# Designing an antibody Fv against a bacterial ABM domain-containing protein

Target, an ABM domain-containing protein: MVGGLKVILVKAGHEQEFERLFGELRETMREREPGCLLYALLRSQTNSRSYIVQEQYRDQASLDAHETSEHGKIYFPKIRAVLESITVEYFDVVIS

Starting Fv, numbered sequentially along each chain: VH: EVQLVESGGGLVQPGGSLRLSCAASEITVGRYDMRWVRQAPGKGLEWVSDIDGDSDINYADSVKGRFSISRDNSKNTMYLQMSDLRAEDTAVYYCARGSGWSGDAMDVWGQGTTVTVSS VL: DIQMTQSPASLSASVGDRVTISCQASQDIDKYLNWYQHKPGRAPKLLIFDAKLLNTGVPSRFSGSGSGTHFTLTISSLQPEDIATYYCLQSYSSPSTFGGGTKVEIK

Modelled complex:
Amino acid sequence: MVGGLKVILVKAGHEQEFERLFGELRETMREREPGCLLYALLRSQTNSRSYIVQEQYRDQASLDAHETSEHGKIYFPKIRAVLESITVEYFDVVIS
Amino acid sequence: EVQLVESGGGLVQPGGSLRLSCAASEITVGRYDMRWVRQAPGKGLEWVSDIDGDSDINYADSVKGRFSISRDNSKNTMYLQMSDLRAEDTAVYYCARGSGWSGDAMDVWGQGTTVTVSS
Amino acid sequence: DIQMTQSPASLSASVGDRVTISCQASQDIDKYLNWYQHKPGRAPKLLIFDAKLLNTGVPSRFSGSGSGTHFTLTISSLQPEDIATYYCLQSYSSPSTFGGGTKVEIK
């Protein structure tokens, strides 16, 4: 089981566009990524441009499928276009 | 941890052949865009070949007809078959992975394997 | 093919200096420009993708800017471990092409 964390800063004025794009991606993932167990967007309570994405995948093959997905080819470029910064780390799930 | 490990480099005479391997751990090589990049002594990085998740293949003009990229998904390994080797093919050869989230950027690289073409 | 021109070819700077490296594309490549760091005897390392986005684990002193045909990589405060050759790479069209590299040294 693979956990993931994205820490995101959105370009000023693009917060609503980011949330809309993310929402569309997430709905598509519900239909097409059965190996994605968690994909949640959290917005910072103190900085409205700061977000976290919490991720969990059944196995590495499920994460690989997410990263190379046809819907990712559509949404990942659109989401990247509204970001100021992003960091991504993946983890072994130790306790869940 | 995600790792790529190249092997198969060595000393070879002009006109000879070598097969390079890129073994992957912790990722499914058949899903990613996989690439060979080389660096000749005293030169910069040069793209050589790639194979994407749909098995579409590209080559640099300098190696077309002499090099063949492939992969074996059952072994999670990519290969570069090099034939009709020339002195200008002397280089360190790296394999690398492209990721859809990174917009074709090569976010994972191997340590390289050295090919020396010398008489 | 799209030509990528880096400048300078080499530079020497002191620890703590701000360093800027330029990359020029022969045609509009939008934001599809990546930066790599290559240290002697080690694998190349992705620093920046899509011109401005910092890759995981890369120190925040690195930043990228630009779009279209002109791009820069900036190191806000040069450190000894930043001795390397830096390459830009366009990923706009096949074949992807590297710049000639910029060698960074400490005085």

All structures and binding outcomes here are predictions, with no affinity measurements behind them.

## CDR-H1, CDR-H3 and nearby light-chain sites

Problem: Heavy Y32 packs against the target's helical D64, E67 and T68, hydrogen-bonding to both acids. Light K31 grazes target P77, R80 and A81. Is heavy Y32D with light K31R an upgrade over the starting design, our first template?

Solution: No, it is a predicted downgrade, with no reliable binding pose. Aspartate beside two acids probably invites repulsion, though either mutation could be responsible.

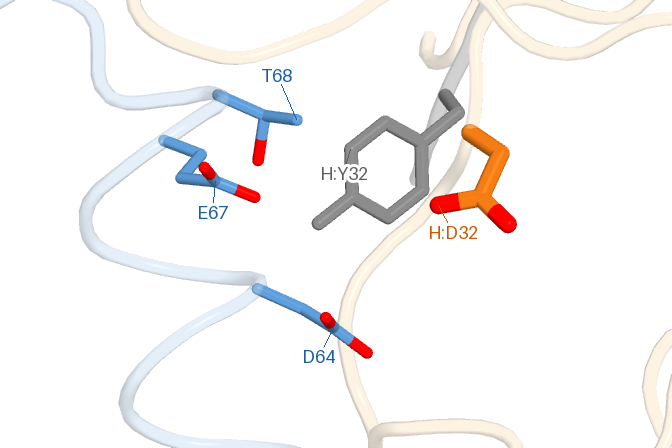
Heavy Y32D, overlaid on the template's pose near target D64, E67 and T68, with the old side chain gray, the new orange and the target blue. Here and below, any dashes link polar atoms that lie close in one sampled model; some don't hold up in repeat predictions, and the text doesn't count them.

Problem: The backbone of heavy G100 hydrogen-bonds to target R80. What happens to binding with heavy G100D?

Solution: Predicted binding weakens, and the pose becomes uncertain. A negative charge near target E67 is a plausible cause.

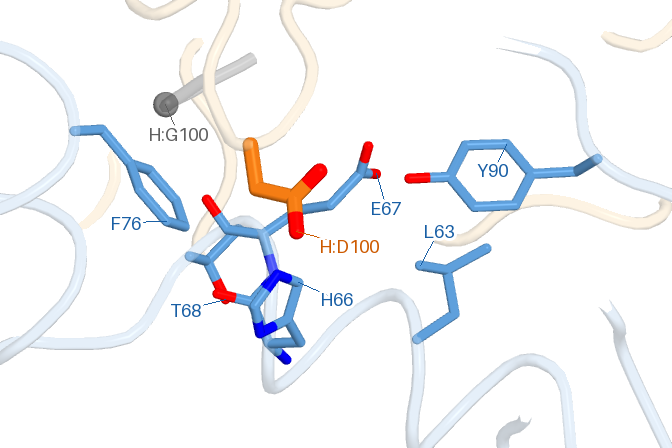
Heavy G100D, overlaid on the template's pose near target E67, T68 and F76.

Problem: Heavy R31 lies against target D64, A65 and T68, while light K52 skims target E84. Would heavy R31F with light K52Y help or hurt?

Solution: They are predicted to help greatly, and both enter the template. Heavy F31 covers the same patch, where alanine and threonine may suit a ring. Light Y52 packs on target K11 and hydrogen-bonds to the backbone of R80 and L83, while light K31 settles against target A81. The mutations share the credit.

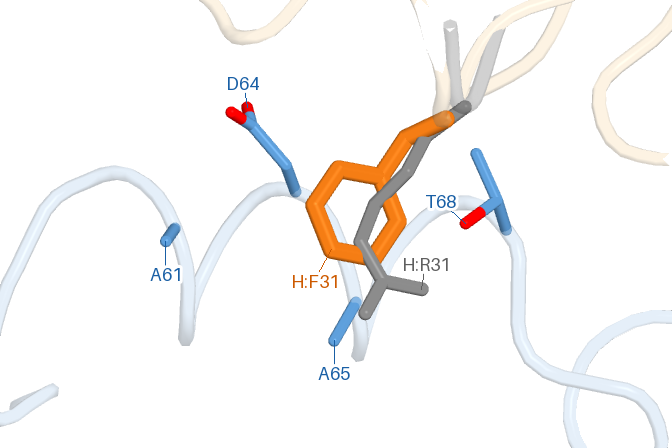
Heavy R31F beside target A61, D64, A65 and T68.

Problem: Heavy Y32 still bonds to target D64 and E67, and heavy G100 now only brushes target E67 and F76. Is heavy Y32N with heavy G100Q likely to gain or lose affinity?

Solution: It is likely to lose a great deal, and no convincing pose emerges. Asparagine may be too short to replace tyrosine, or glutamine may crowd the helix.

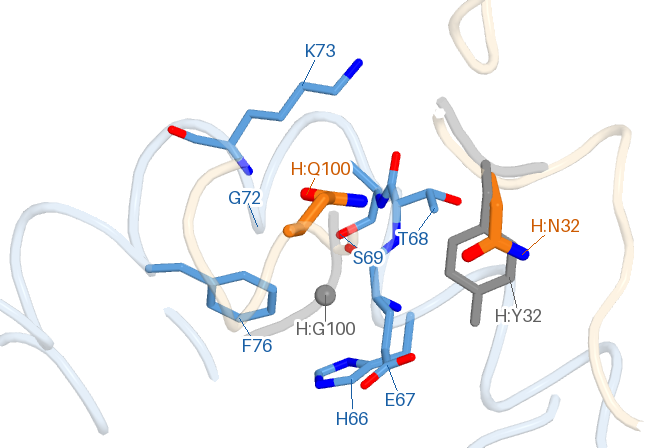
Heavy Y32N and G100Q, overlaid on the template's pose near target E67, T68 and F76.

Problem: Heavy G100 again has just its light contact with target E67 and F76. In short, what is the expected effect of heavy G100P?

Solution: Essentially none is expected, so the template keeps glycine. Proline packs on target T68 and its backbone bonds to R80. This compact, uncharged ring apparently fits, without a net gain.

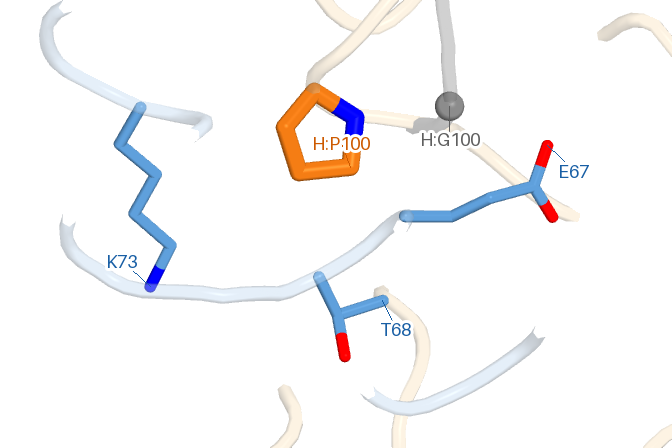
Heavy G100P near target E67, T68 and K73, with the template overlaid on the new pose.

Problem: Heavy I27, in CDR-H1, scarcely reaches target Q60 and D64. Is heavy I27R an upgrade?

Solution: No, it is a large predicted downgrade. Arginine finds no lasting target contact. Isoleucine may support the loop from within, a job that suits a charged side chain poorly.

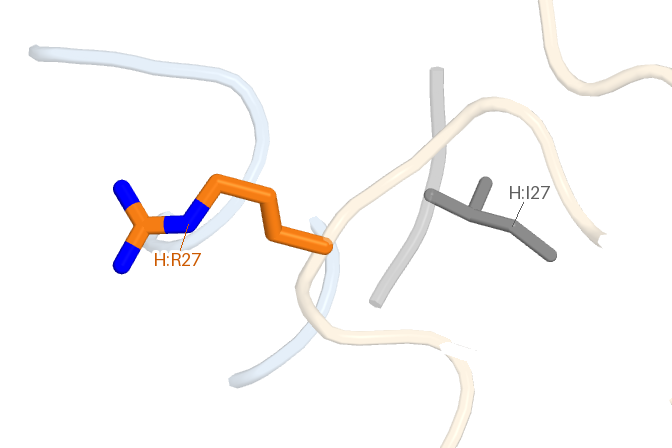
Heavy I27R, with the template overlaid on the new pose and no target residue near enough to draw.

## The aromatic positions and their neighbors

Problem: Heavy Y32 bonds to target D64 and E67, and light L54 grazes the strand residue I86 of the target. What happens with heavy Y32F plus light L54Y?

Solution: Predicted binding gets much weaker. Heavy F32 still packs on target D64 and T68 but forms no hydrogen bonds. Light Y54 stays marginal, although light L53 and T56 gain packing on target I86 and V88. The missing hydroxyl is the likely cause, though this pair cannot isolate it.

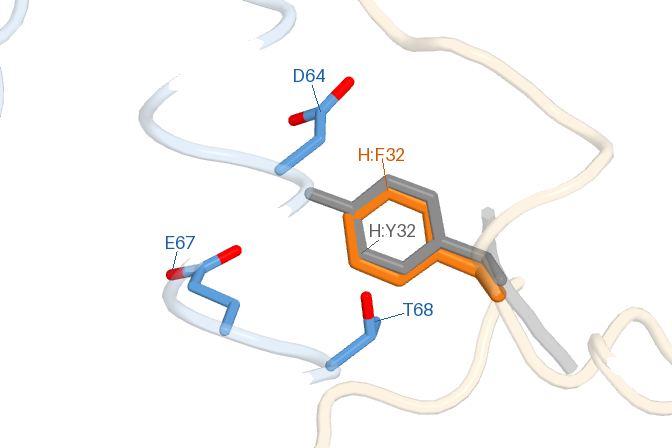
Heavy Y32F beside target D64, E67 and T68.

Problem: Heavy G100 skims target E67 and F76, and heavy S102 skims target R80. Would heavy G100P with heavy S102Y help or hurt?

Solution: They help in the prediction, and both are carried forward. Heavy P100 again contacts target T68 and R80, while heavy Y102 only brushes target V88. Proline alone was neutral, so tyrosine seems to matter, by itself or with proline. Its sparse contact does not explain why.

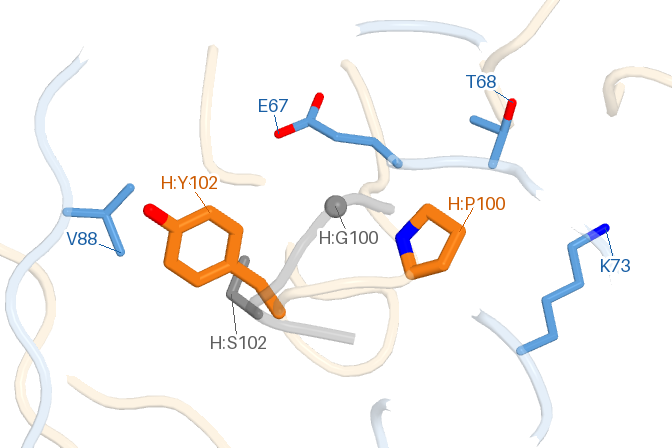
Heavy G100P and S102Y near target E67, T68, K73 and V88, with the previous template overlaid on the new pose.

Problem: Light Y32 grazes target R80, and light L53 packs on target L83. Is light Y32D with light L53M likely to gain or lose affinity?

Solution: A large loss is likely. Light D32 holds no steady contact. Light M53 spreads over target L83, S85 and I86, and heavy R97 gains a salt bridge to target E67. However, light F49, Y52 and T56 lose their packing on target R80, K11 and T87, respectively, suggesting that the light chain sits less well.

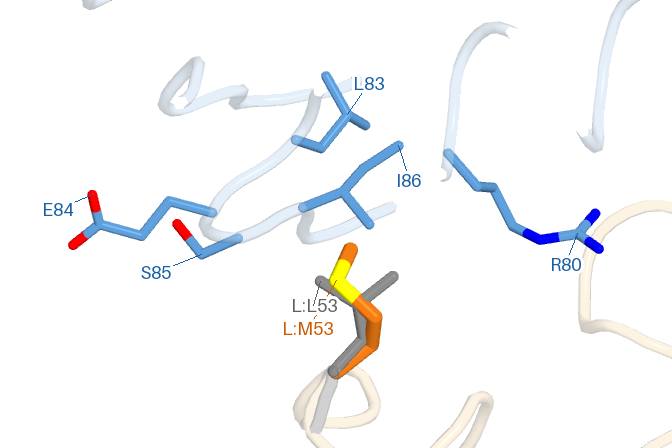
Light L53M beside target R80 and L83 through I86.

## Around target E67 and R80

Problem: Heavy S99, in CDR-H3, has no consistent target contact. What effect should we expect from heavy S99N?

Solution: It is expected to enhance binding, and it joins the template. Asparagine hydrogen-bonds to target E67, probably because its amide reaches farther than serine's hydroxyl. Light T56 also gains packing on target V88.

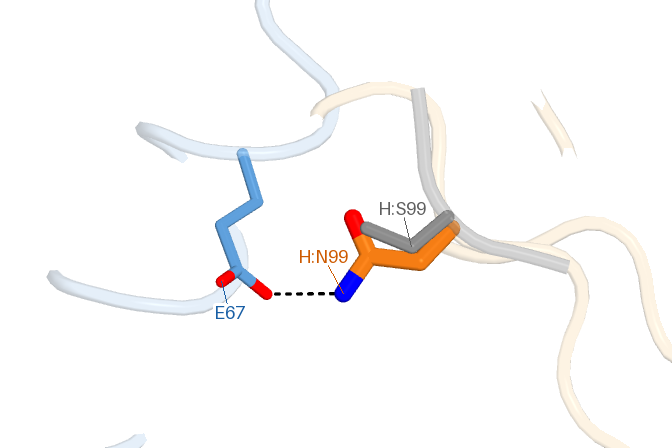
Heavy S99N beside target E67.

Problem: Heavy I27 brushes target Q60 and D64, and heavy R97 brushes target D64 and E67. Is heavy I27L with heavy R97D an upgrade?

Solution: No, it is a severe predicted downgrade, without a dependable pose. Reversing a positive charge near two acids is the natural suspect, but leucine could also disturb CDR-H1.

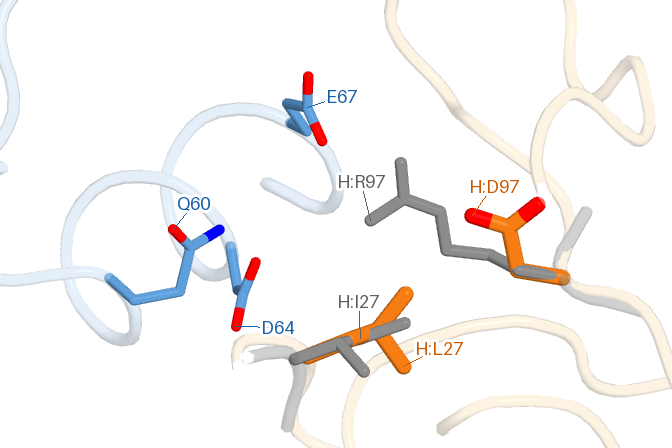
Heavy I27L and R97D, overlaid on the template's pose near target Q60, D64 and E67.

Problem: Heavy Y32 packs on target D64, E67 and T68 and bonds to both acids. What happens with heavy Y32W?

Solution: Modelled binding weakens. Tryptophan keeps the packing and the bond to D64, but not the bond to E67. Heavy T28 loses its hydrogen bond to target D64, heavy F31 and light T56 lose packing, and heavy D54 approaches the like-charged target E70. The larger ring probably shifts the fit.

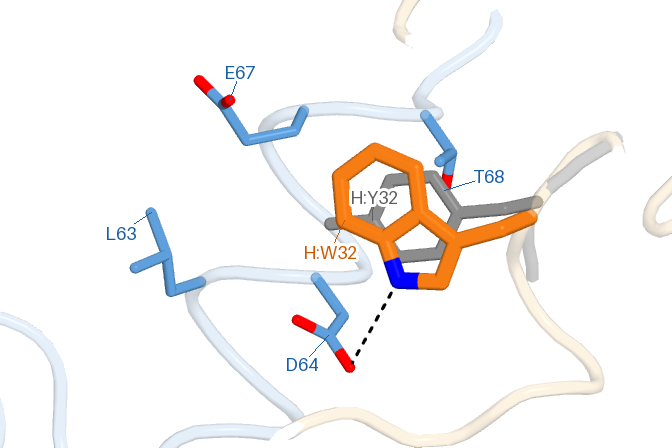
Heavy Y32W beside target L63, D64, E67 and T68.

Problem: Light Y32, in CDR-L1, makes only glancing contact with target R80. Would light Y32A help or hurt?

Solution: Neither, by prediction, so the template stays. Alanine makes no stable contact, and light T56 loses packing on target V88. This tyrosine appears to contribute little.

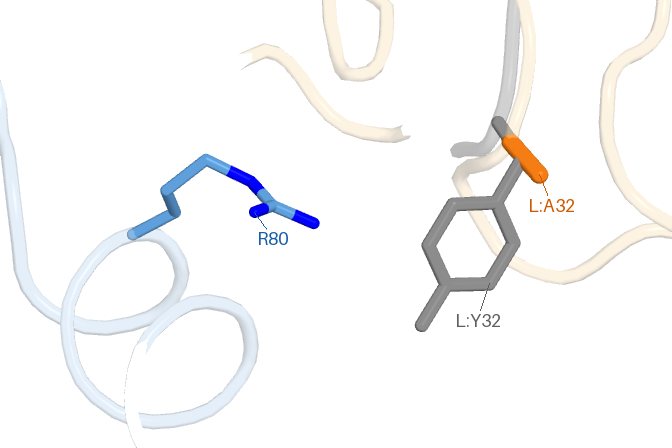
Light Y32A near target R80.

Problem: Heavy N99 bonds to target E67, while heavy P100 packs on target T68 and bonds through its backbone to R80. Is heavy N99K with heavy P100N likely to gain or lose affinity?

Solution: It is likely to lose heavily. Yet heavy K99 forms a salt bridge with target E67, and heavy N100 packs widely and bonds to the target backbone from E67 to S69. The contacts do not explain the loss well, though heavy D54 again nears target E70. Burying polar groups or losing proline's rigidity may be costly.

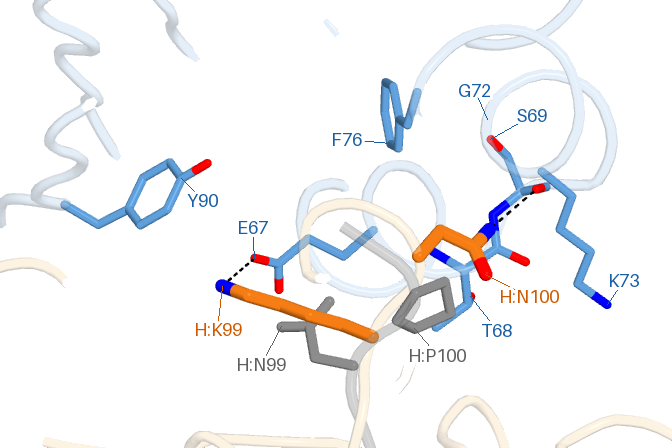
Heavy N99K and P100N near target E67, T68, S69, G72, K73 and F76.

Problem: Heavy G103 skims target R80. Light T56 packs on the target's strand at T87 and V88 and bonds to the V88 backbone. What is the expected effect of heavy G103D with light T56Q?

Solution: They are expected to diminish binding sharply. Heavy D103 makes a salt bridge with target R80, but light D50 loses its packing there. Light Q56 rests on target V88 and E89 without the backbone bond. Competition for R80 and the lost bond may both contribute.

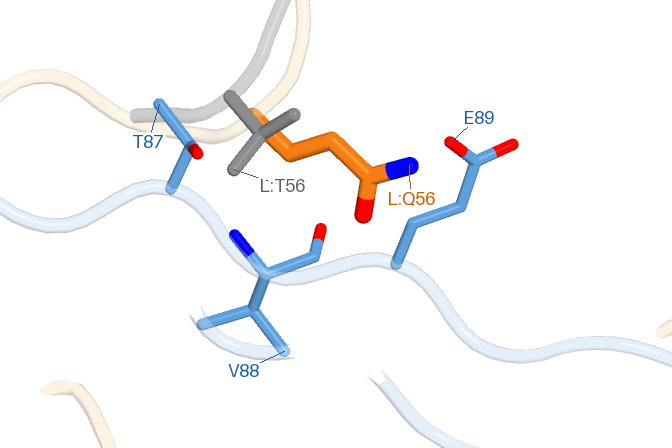
Light T56Q beside target T87, V88 and E89.

## The whole interface

The best design carries heavy R31F, S99N, G100P and S102Y, plus light K52Y. It has a confidently modelled interface and is predicted to bind far better than the start.

Its sequence: VH: EVQLVESGGGLVQPGGSLRLSCAASEITVGFYDMRWVRQAPGKGLEWVSDIDGDSDINYADSVKGRFSISRDNSKNTMYLQMSDLRAEDTAVYYCARGNPWYGDAMDVWGQGTTVTVSS VL: DIQMTQSPASLSASVGDRVTISCQASQDIDKYLNWYQHKPGRAPKLLIFDAYLLNTGVPSRFSGSGSGTHFTLTISSLQPEDIATYYCLQSYSSPSTFGGGTKVEIK

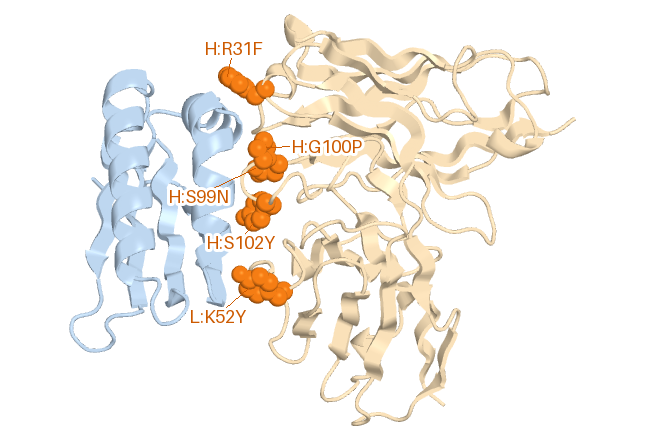
The final complex, with the target pale blue, the binder pale orange and mutated side chains as orange spheres.

Along the target's helix from D64 to T68, the predictions favor aromatic packing and neutral hydrogen-bond donors: heavy F31, T28, N99 and especially Y32, which no tested variant replaces without loss. Compact heavy P100, paired with Y102, suits CDR-H3, and heavy W101 covers target K6, F76 and I86.

Target R80 is held by light F49, the acidic light D50 and the CDR-H3 backbone. From target L83 to V88, the predictions favor the ring and hydroxyl of light Y52, hydrophobic light L53 and short, polar light T56. The last two were changed only in pairs, and the ring at light 52 also arrived with another mutation.

The predictions argue against new acids near target D64 and E67, arginine at heavy 27, and polar side chains at heavy 100. They also warn against choosing a variant just for an extra salt bridge, since each one gained here accompanies weaker predicted binding.